Side chains at an antibody interface with ribosomal protein bS20

Our starting design is an antibody Fv that sits against two stretches of small ribosomal subunit protein bS20, each running from a helix into a loop. All structures and effects on binding here are computed, reflecting a prediction model's judgement of the interface, and none is measured.

Target: MANHKSALKRIRSNETKRLRNRYQHKTTRNAIKKLRDADKKEAEGMLPSVISMVDKLAKKNIIHDNKAANLKSQLTKHVAAL

Starting design: VH: QVQLQESGPGLVKPSETLSLTCTVSGFSVSDYNLHWVRQAPGKGLEWLGVIKSDGSTYYNTPFTSRLTISVDTSKNQFSLKLSSVTAADTAVYYCARSKSNWFTHWGQGTLVTVSS VL: EIVLTQSPDFQSVTPKEKVTITCRASQSVERYLHWYQQKPDQSPKLLIKHVDDLVSGIPSRFSGSGSGTDFTLTINSLEAEDAATYYCQQHDGHRWTFGQGTKLEIK

The predicted pose of the binder on its target:
């Protein structure tokens, strides 16, 4: 029946989206970890790109806007204190 | 290859100035944030202060009037001077290097006793 | 001005037991909390950074957890060589602060 074939297609599409979002979130978490491990010069160079990655997660609703704002504030303060 | 080594007198008289030097190898003193930490006998670790790679210094609140941390780039050393010492300043003194927000390398420590 | 308070101050423990040490911050330190081990007559040794990031070369029996103000160091199966004093540490942008320490003895 057409309904069975459509259900299978939706399952595959949802799986692809879930994997893509997990990858983007993991990549951002890894970038944050590298930023936190870095000394001043390296961290200052990394900060703009990591901020952009956090913003993209929020724009795609992978994380809440409040979490994104808190992360960006935390990371900016962290780098300033190095 | 990274090493830090404290040196200086092990005995200091009350009211005098405690002066220690940390000699480093495997890195330049101008490239890292460098700290002094002490530990009184049987007690915990106490952070004294830092000299940052940009030359700025930050001291723990109880020591702001008595502590000076300085660097000598030509000798690859940094130093501590603590004025007006009392018996309460008796401790093992460590120099240390930090990365980000934690300490990565420590000297072996040197005991300084304040006694008449 | 952040104070780190560890618990307990002292613990006598049997080998192979699970040991839990806590660290409480007077204000949130988010995830900027690190753990050190210090054996007698030795300088401190970093075990865990950023709450739960085990430093290379440290045995996997050590783990960390927590966030904000409440943090835990766990030793899942204590070995005799783990007899030491343990410290938590934070940095609030200017000041570096240690907890008062937790001494573990084997008995």
């Amino acid at each position: 029946m057409a309904n069975h074939k459509s259900a299978l297609k939706r399952i595959r599409s949802n799986e692809t989206k879930r994997l893509r979002n997990r990858y983007q979130h993991k990549t951002t978490r890894n970038a944050i970890k590298k930023l936190r491990d870095a000394d001043k010069k390296e961290a200052e160079g990394m900060l703009p790109s990591v901020i952009s990655m956090v913003d993209k997660l929020a724009k795609k609703n992978i994380i809440h806007d409040n979490k994104a704002a808190n992360l960006k504030s935390q990371l900016t303060k962290h780098v300033a204190a190095l | 290859q990274v090493q830090l080594q404290e040196s200086g007198p092990g005995l200091v008289k009350p009211s005098e100035t405690l002066s220690l030097t940390c000699t480093v190898s495997g890195f330049s003193v101008s490239d890292y944030n460098l700290h002094w930490v002490r530990q009184a006998p049987g007690k915990g670790l106490e952070w004294l202060g830092v000299i940052k790679s940009d030359g700025s210094t930050y001291y723990n609140t109880p020591f702001t009037s008595r502590l000076t941390i300085s660097v000598d780039t030509s000798k690859n050393q940094f130093s501590l001077k603590l004025s007006s010492v009392t018996a309460a300043d008796t401790a093992v003194y460590y120099c240390a290097r930090s990365k980000s927000n934690w300490f990565t390398h420590w000297g072996q420590g040197t005991l300084v006793t304040v006694s008449s | 001005e952040i104070v780190l308070t560890q618990s307990p101050d002292f613990q006598s423990v049997t080998p192979k037991e699970k040991v839990t040490i806590t660290c409480r911050a007077s204000q949130s330190v988010e995830r900027y909390l690190h753990w050190y081990q210090q054996k007698p007559d030795q300088s401190p040794k970093l075990l865990i950074k950023h709450v739960d990031d085990l430093v290379s070369g440290i045995p996997s029996r050590f783990s960390g957890s927590g966030s904000g103000t409440d943090f835990t160091l766990t030793i899942n199966s204590l070995e005799a060589e783990d007899a030491a004093t343990y410290y938590c540490q934070q940095h609030d942008g200017h000041r570096w602060t240690f907890g008062q320490g937790t001494k573990l003895e084997i008995k």

H: and L: mark the binder's heavy and light chains, each numbered sequentially, and unprefixed residues are the target's. CDR-H3 meets R36, D37 and D39, while L:K49 forms a salt bridge with D37. On the other stretch, CDR-L1 rests on Q74 and H78, and H:K52 hydrogen-bonds to the backbone of A81 and L82. Each variant is compared with the parent sequence, meaning the best design so far.

H:W102, in CDR-H3, lies against D37. How is predicted binding affected by H:W102->R?

Result: It isn't, really, and the parent sequence stays. Arginine forms a salt bridge with D37 and H:N101 gains a hydrogen bond to the A81 backbone, but CDR-L1 loses its packing on Q74. The gains and losses may cancel.

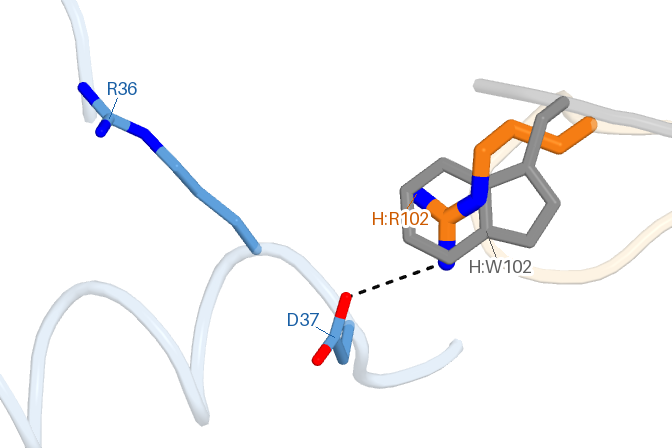
H:W102->R near R36 and D37, with the old side chain gray, the new one orange and target residues blue. Throughout, dashed lines are the polar contacts of just the one model drawn; the discussion ignores those that don't recur across predictions.

H:Y32, in CDR-H1, grazes D39. What happens to predicted affinity when H:Y32->R is introduced?

Result: It holds steady, and the edit is dropped. Arginine pairs with D39, and L:Y32 gains a hydrogen bond to R36. The salt bridge may only repay the cost of stripping water from its charges.

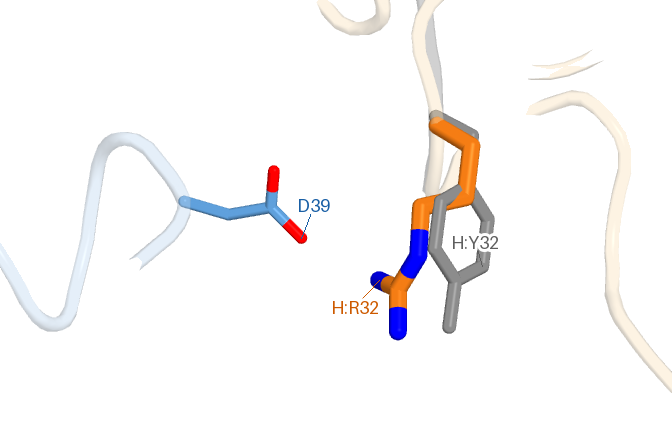
H:Y32->R beside D39.

H:S98, in CDR-H3, brushes D39, and L:E30, in CDR-L1, rests on Q74. Is the H:S98->K/L:E30->S variant expected to bind less or more avidly than the parent sequence?

Result: More avidly, and both edits are carried forward. The lysine only skims D39 and L82, and the serine makes no lasting contact, so the contacts do not explain the gain. This variant alone cannot tell us which edit matters.

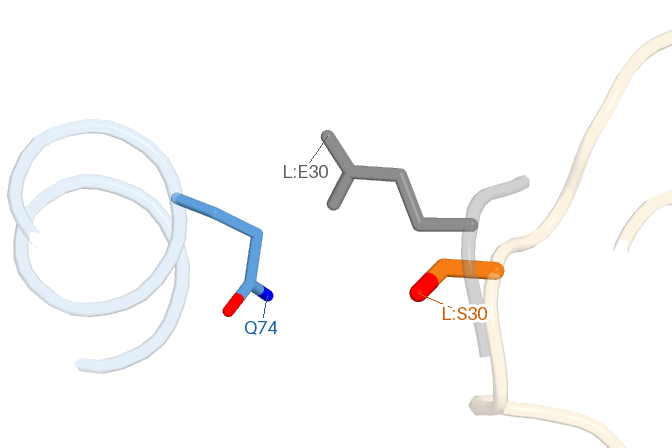
L:E30->S beside Q74.

H:W102 still lies against D37. Say whether H:W102->Y raises modelled binding.

Result: It does, and tyrosine joins the parent sequence. It keeps the packing on D37 and adds a hydrogen bond, while H:K99 gains a salt bridge to the same aspartate. L:D53 loses both its salt bridge with K33 and its unfavorable closeness to D37, and H:K52 loses its bond to L82. A ring tipped with a hydroxyl probably suits D37 because it can pack and donate a hydrogen bond at once.

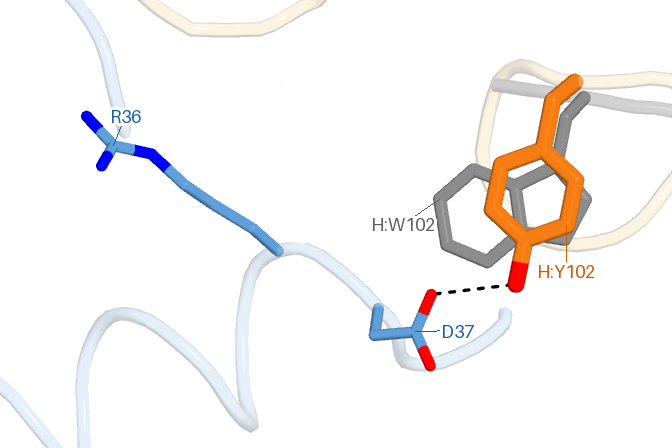
H:W102->Y near R36 and D37.

H:Y102 now both packs against and bonds to D37. How is the computed favorability of binding affected by H:Y102->H?

Result: It goes down, so tyrosine stays. Histidine hardly reaches D37, although H:K99 gains packing there. The smaller ring is probably too short to replace tyrosine's hydrogen bond.

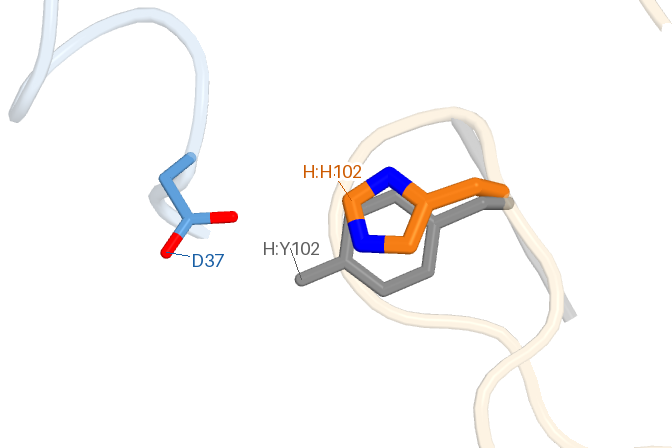
H:Y102->H beside D37.

L:G93, in CDR-L3, makes glancing contact with A81. True or false: with L:G93->S, the binder is predicted to bind less well than the parent sequence.

Result: False; it is predicted to bind better, and the edit is kept. Serine itself still only grazes A81, but L:H91 and L:H94 now pack against that alanine, and H:K52 regains its bond to the L82 backbone. Replacing a flexible glycine may steady the loop and position its neighbors.

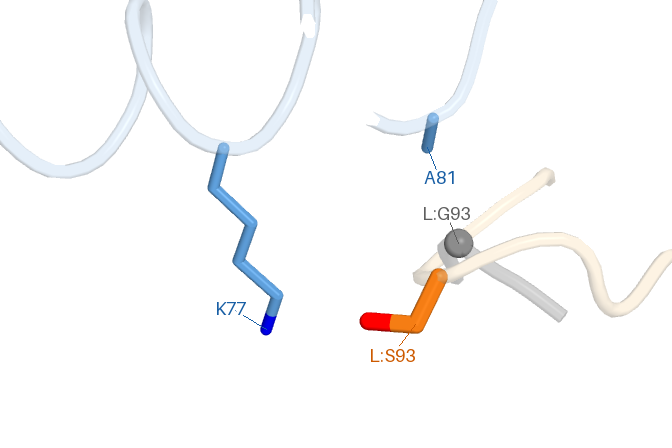
L:G93->S near K77 and A81.

L:R31, in CDR-L1, holds its positive charge close to that of R36. How is predicted binding affected by L:R31->Q?

Result: Hardly at all, and arginine remains. Glutamine removes the like-charge pairing and packs against R36, which suggests that the repulsion costs little, perhaps because water screens it.

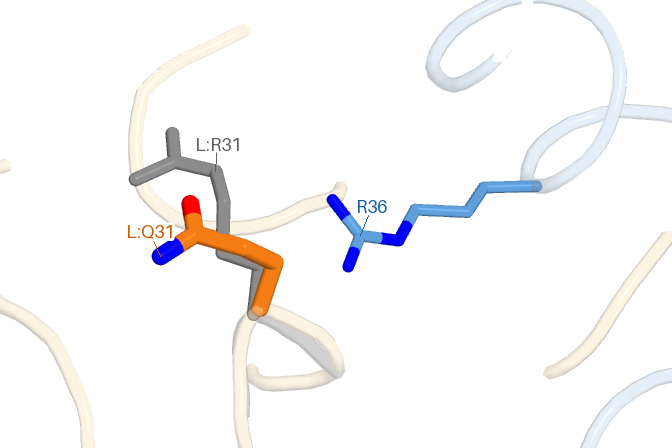
L:R31->Q beside R36.

In CDR-H3, H:N101 now only brushes H78, and H:T104 has no regular contact with the target. What happens to predicted affinity with H:N101->T/H:T104->D?

Result: It falls, and neither edit is kept. H:T101 skims H78 and L82, and H:D104 finds no partner on the target. H:K99 gains a hydrogen bond to the D37 backbone, while L:H94 loses its packing on A81. Either the branched threonine or the new charge might disturb the loop, but we cannot separate them.

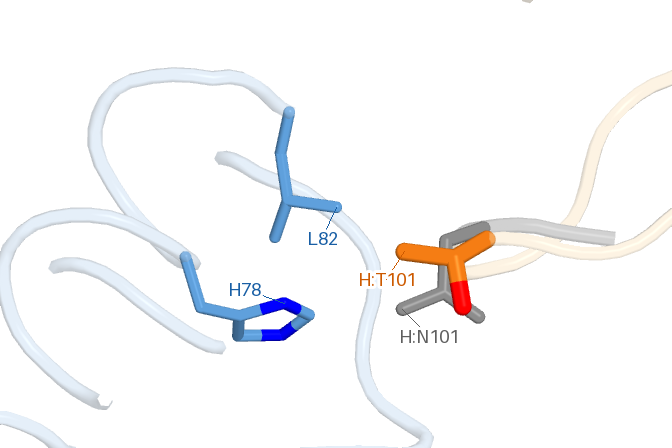
H:N101->T near H78 and L82.

Consider H:N101 alone, with its light touch on H78. Is the H:N101->H variant expected to bind less or more avidly than the parent sequence?

Result: Far less avidly, so asparagine stays. Histidine hydrogen-bonds to the side chain and backbone of H78 and packs against H78, A81 and L82, while H:Y102 loses its packing on D37. These contacts do not readily explain so large a drop. The ring may be too bulky here, making its own contacts at the expense of the loop's fit.

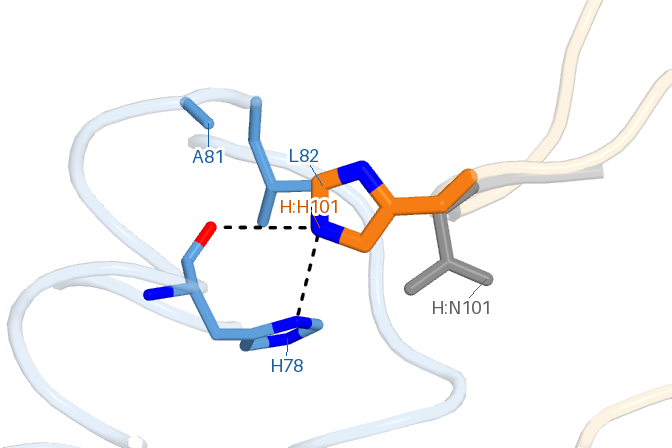
H:N101->H among H78, A81 and L82.

L:Y32, in CDR-L1, hydrogen-bonds to R36 and Q74 and packs against both and H78. L:H50, in CDR-L2, rests on R36 and bonds to its backbone. Say whether L:Y32->L/L:H50->N raises modelled binding.

Result: It doesn't; it lowers it sharply, and the pair is discarded. Leucine still packs against R36 and H78 but loses Q74 and the hydrogen bonds, while asparagine leaves R36 for a hydrogen bond to D37. The likely cost is a looser hold on R36 and Q74, though each edit's share is unknown.

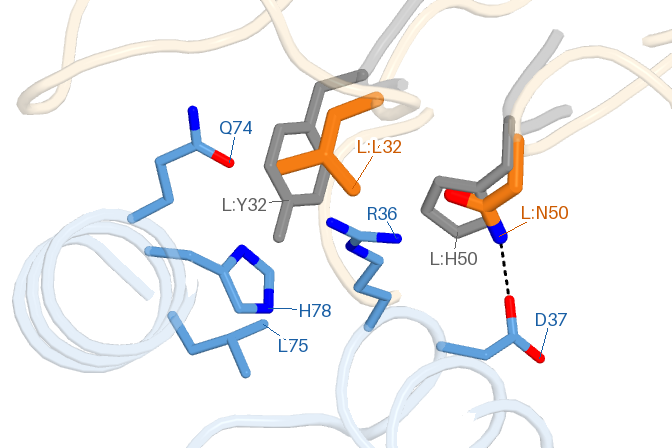
L:Y32->L/L:H50->N with R36, D37, Q74, L75 and H78.

H:Y102 packs against and bonds to D37, and L:S30 has by now settled against Q74. How is the computed favorability of binding affected by H:Y102->R/L:S30->D?

Result: It goes down, and the parent sequence stands. Both new residues form salt bridges, arginine with D37 and aspartate with R36, and the Q74 packing survives. Charge pairs may be a poor trade for tyrosine's fit, or an acid may be unwelcome at L:30.

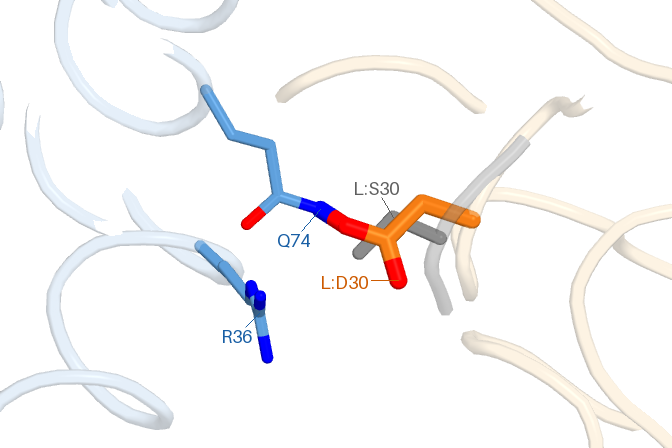
L:S30->D near R36 and Q74.

L:S93 lightly touches A81. True or false: with L:S93->D, the binder is predicted to bind less well than the parent sequence.

Result: False; predicted binding is about the same, and serine stays. Aspartate touches A81 just as lightly. This fits the idea that replacing glycine matters more than any particular side-chain contact here.

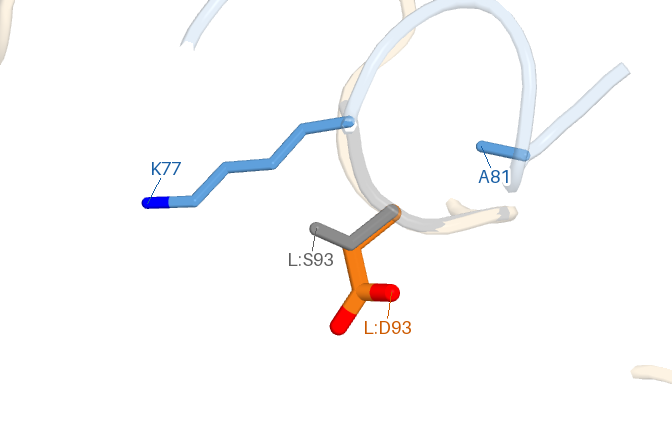
L:S93->D near K77 and A81.

In the current parent sequence, H:K98 forms a salt bridge with D39. How is predicted binding affected by the reversal H:K98->S?

Result: It barely changes, and lysine is retained. Serine has no stable contact with the target, so the bridge seems dispensable. That points to L:E30->S as the source of the earlier joint gain, although the surrounding sequence has since changed.

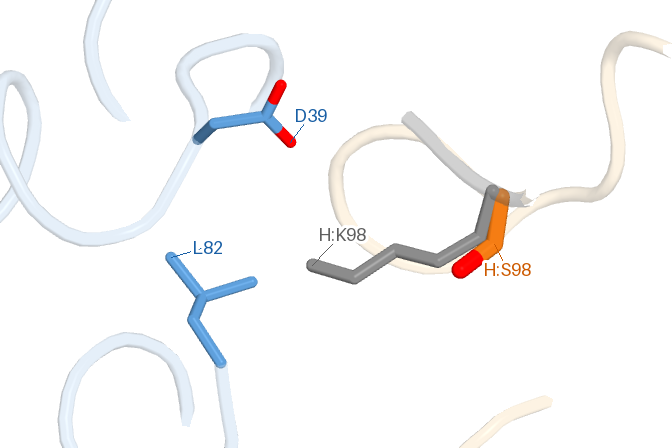
H:K98->S near D39 and L82.

Next along CDR-H3, H:K99 lies against D37 and forms a salt bridge with it. What happens to predicted affinity when H:K99->S is introduced?

Result: It falls, and the edit is dropped. Serine only grazes D37 and D39. The bridge from H:K98 to D39 and the packing of H:Y102 on D37 also go, so this lysine probably helps seat the loop as well as pairing with the acid.

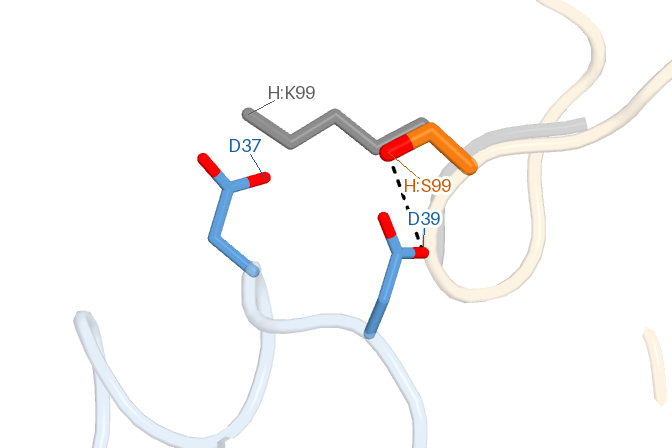
H:K99->S near D37 and D39.

Suppose the same lysine on D37 gives way to a hydrophobic residue. Is the H:K99->V variant expected to bind less or more avidly than the parent sequence?

Result: Less avidly, so lysine stays. Valine scarcely reaches D37 or D39, H:Y102 again loses its packing, and the negative L:D53 comes close to D37. Both replacements lack lysine's length and charge, and either property may matter.

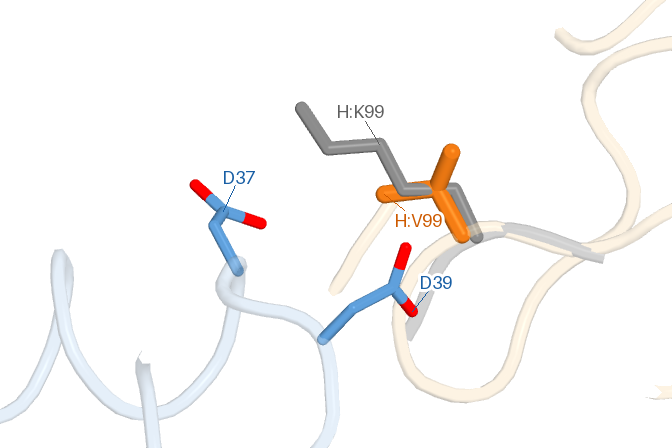
H:K99->V near D37 and D39.

L:Y32 spans R36, Q74 and H78, while L:S93 brushes A81. Say whether L:Y32->E/L:S93->E raises modelled binding.

Result: It doesn't; it lowers it greatly, and neither edit is kept. L:E32 forms a salt bridge with R36 but gives up Q74 and H78, while L:E93 still just brushes A81. Since aspartate is tolerated at L:93, losing the tyrosine is the likelier cause, though no variant isolates it.

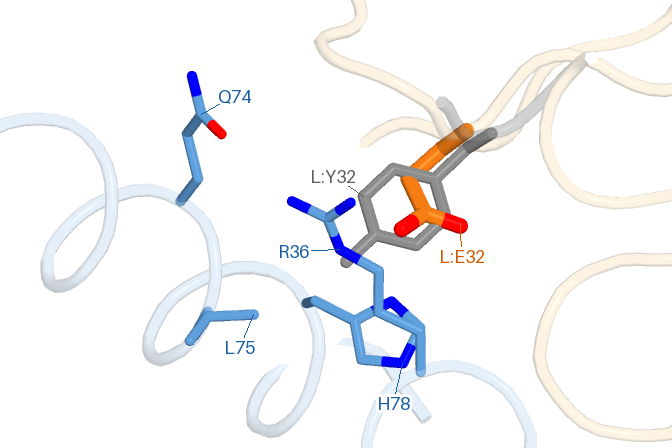
L:Y32->E with R36, Q74, L75 and H78.

H:S56, in CDR-H2, makes no consistent contact with the target. How is the computed favorability of binding affected by H:S56->R?

Result: It is essentially unaffected, and serine remains. Arginine finds no partner either, presumably because the position is too far from the target.

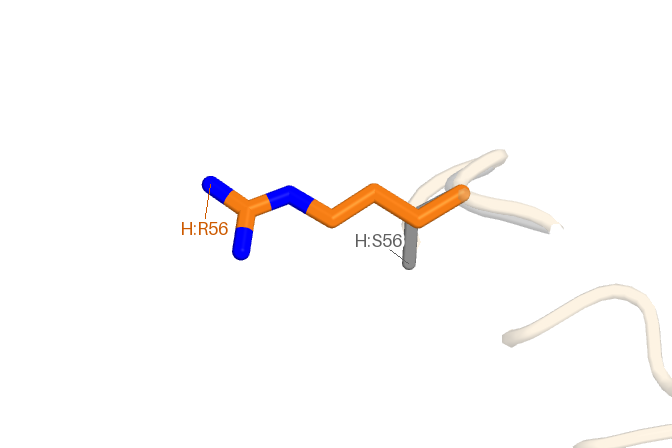
H:S56->R, with no target residue near enough to draw.

The best design overall carries H:S98->K/H:W102->Y/L:E30->S/L:G93->S. It is predicted to bind far better than the start, and its interface is modelled with confidence.

Final design: VH: QVQLQESGPGLVKPSETLSLTCTVSGFSVSDYNLHWVRQAPGKGLEWLGVIKSDGSTYYNTPFTSRLTISVDTSKNQFSLKLSSVTAADTAVYYCARKKSNYFTHWGQGTLVTVSS VL: EIVLTQSPDFQSVTPKEKVTITCRASQSVSRYLHWYQQKPDQSPKLLIKHVDDLVSGIPSRFSGSGSGTDFTLTINSLEAEDAATYYCQQHDSHRWTFGQGTKLEIK

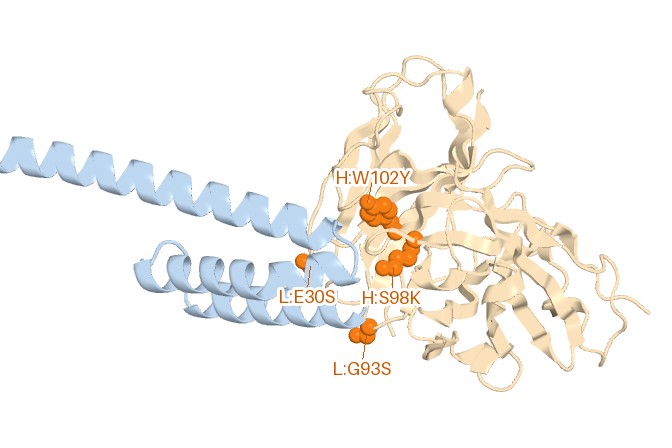
The whole final complex, with the target pale blue, the binder pale orange and side chains that differ from the start as orange spheres.

What, then, does this target want? Around D37, the predictions favor a long, positive side chain at H:99 and a tyrosine at H:102 that both packs and hydrogen-bonds. Across R36, Q74 and H78, they favor keeping tyrosine at L:32, with histidine at L:50 against R36, though that evidence comes from paired edits. Near A81, they prefer serine or aspartate to glycine at L:93. They also favor keeping asparagine at H:101, and probably a small, neutral residue at L:30. H:K52, H:S100 and L:K49 supply further contacts whose importance is untested.

The changes to avoid, on these predictions, are a bulky ring at H:101, shorter side chains at H:99 or H:102, and probably any trade of the tyrosines at H:102 and L:32 for charged residues. The charge changes tried at H:32, H:56, H:98 and L:31 make little difference. Overall, the predictions favor side chains that combine packing with a polar bond while leaving their neighbors in place, and an extra salt bridge alone earns little.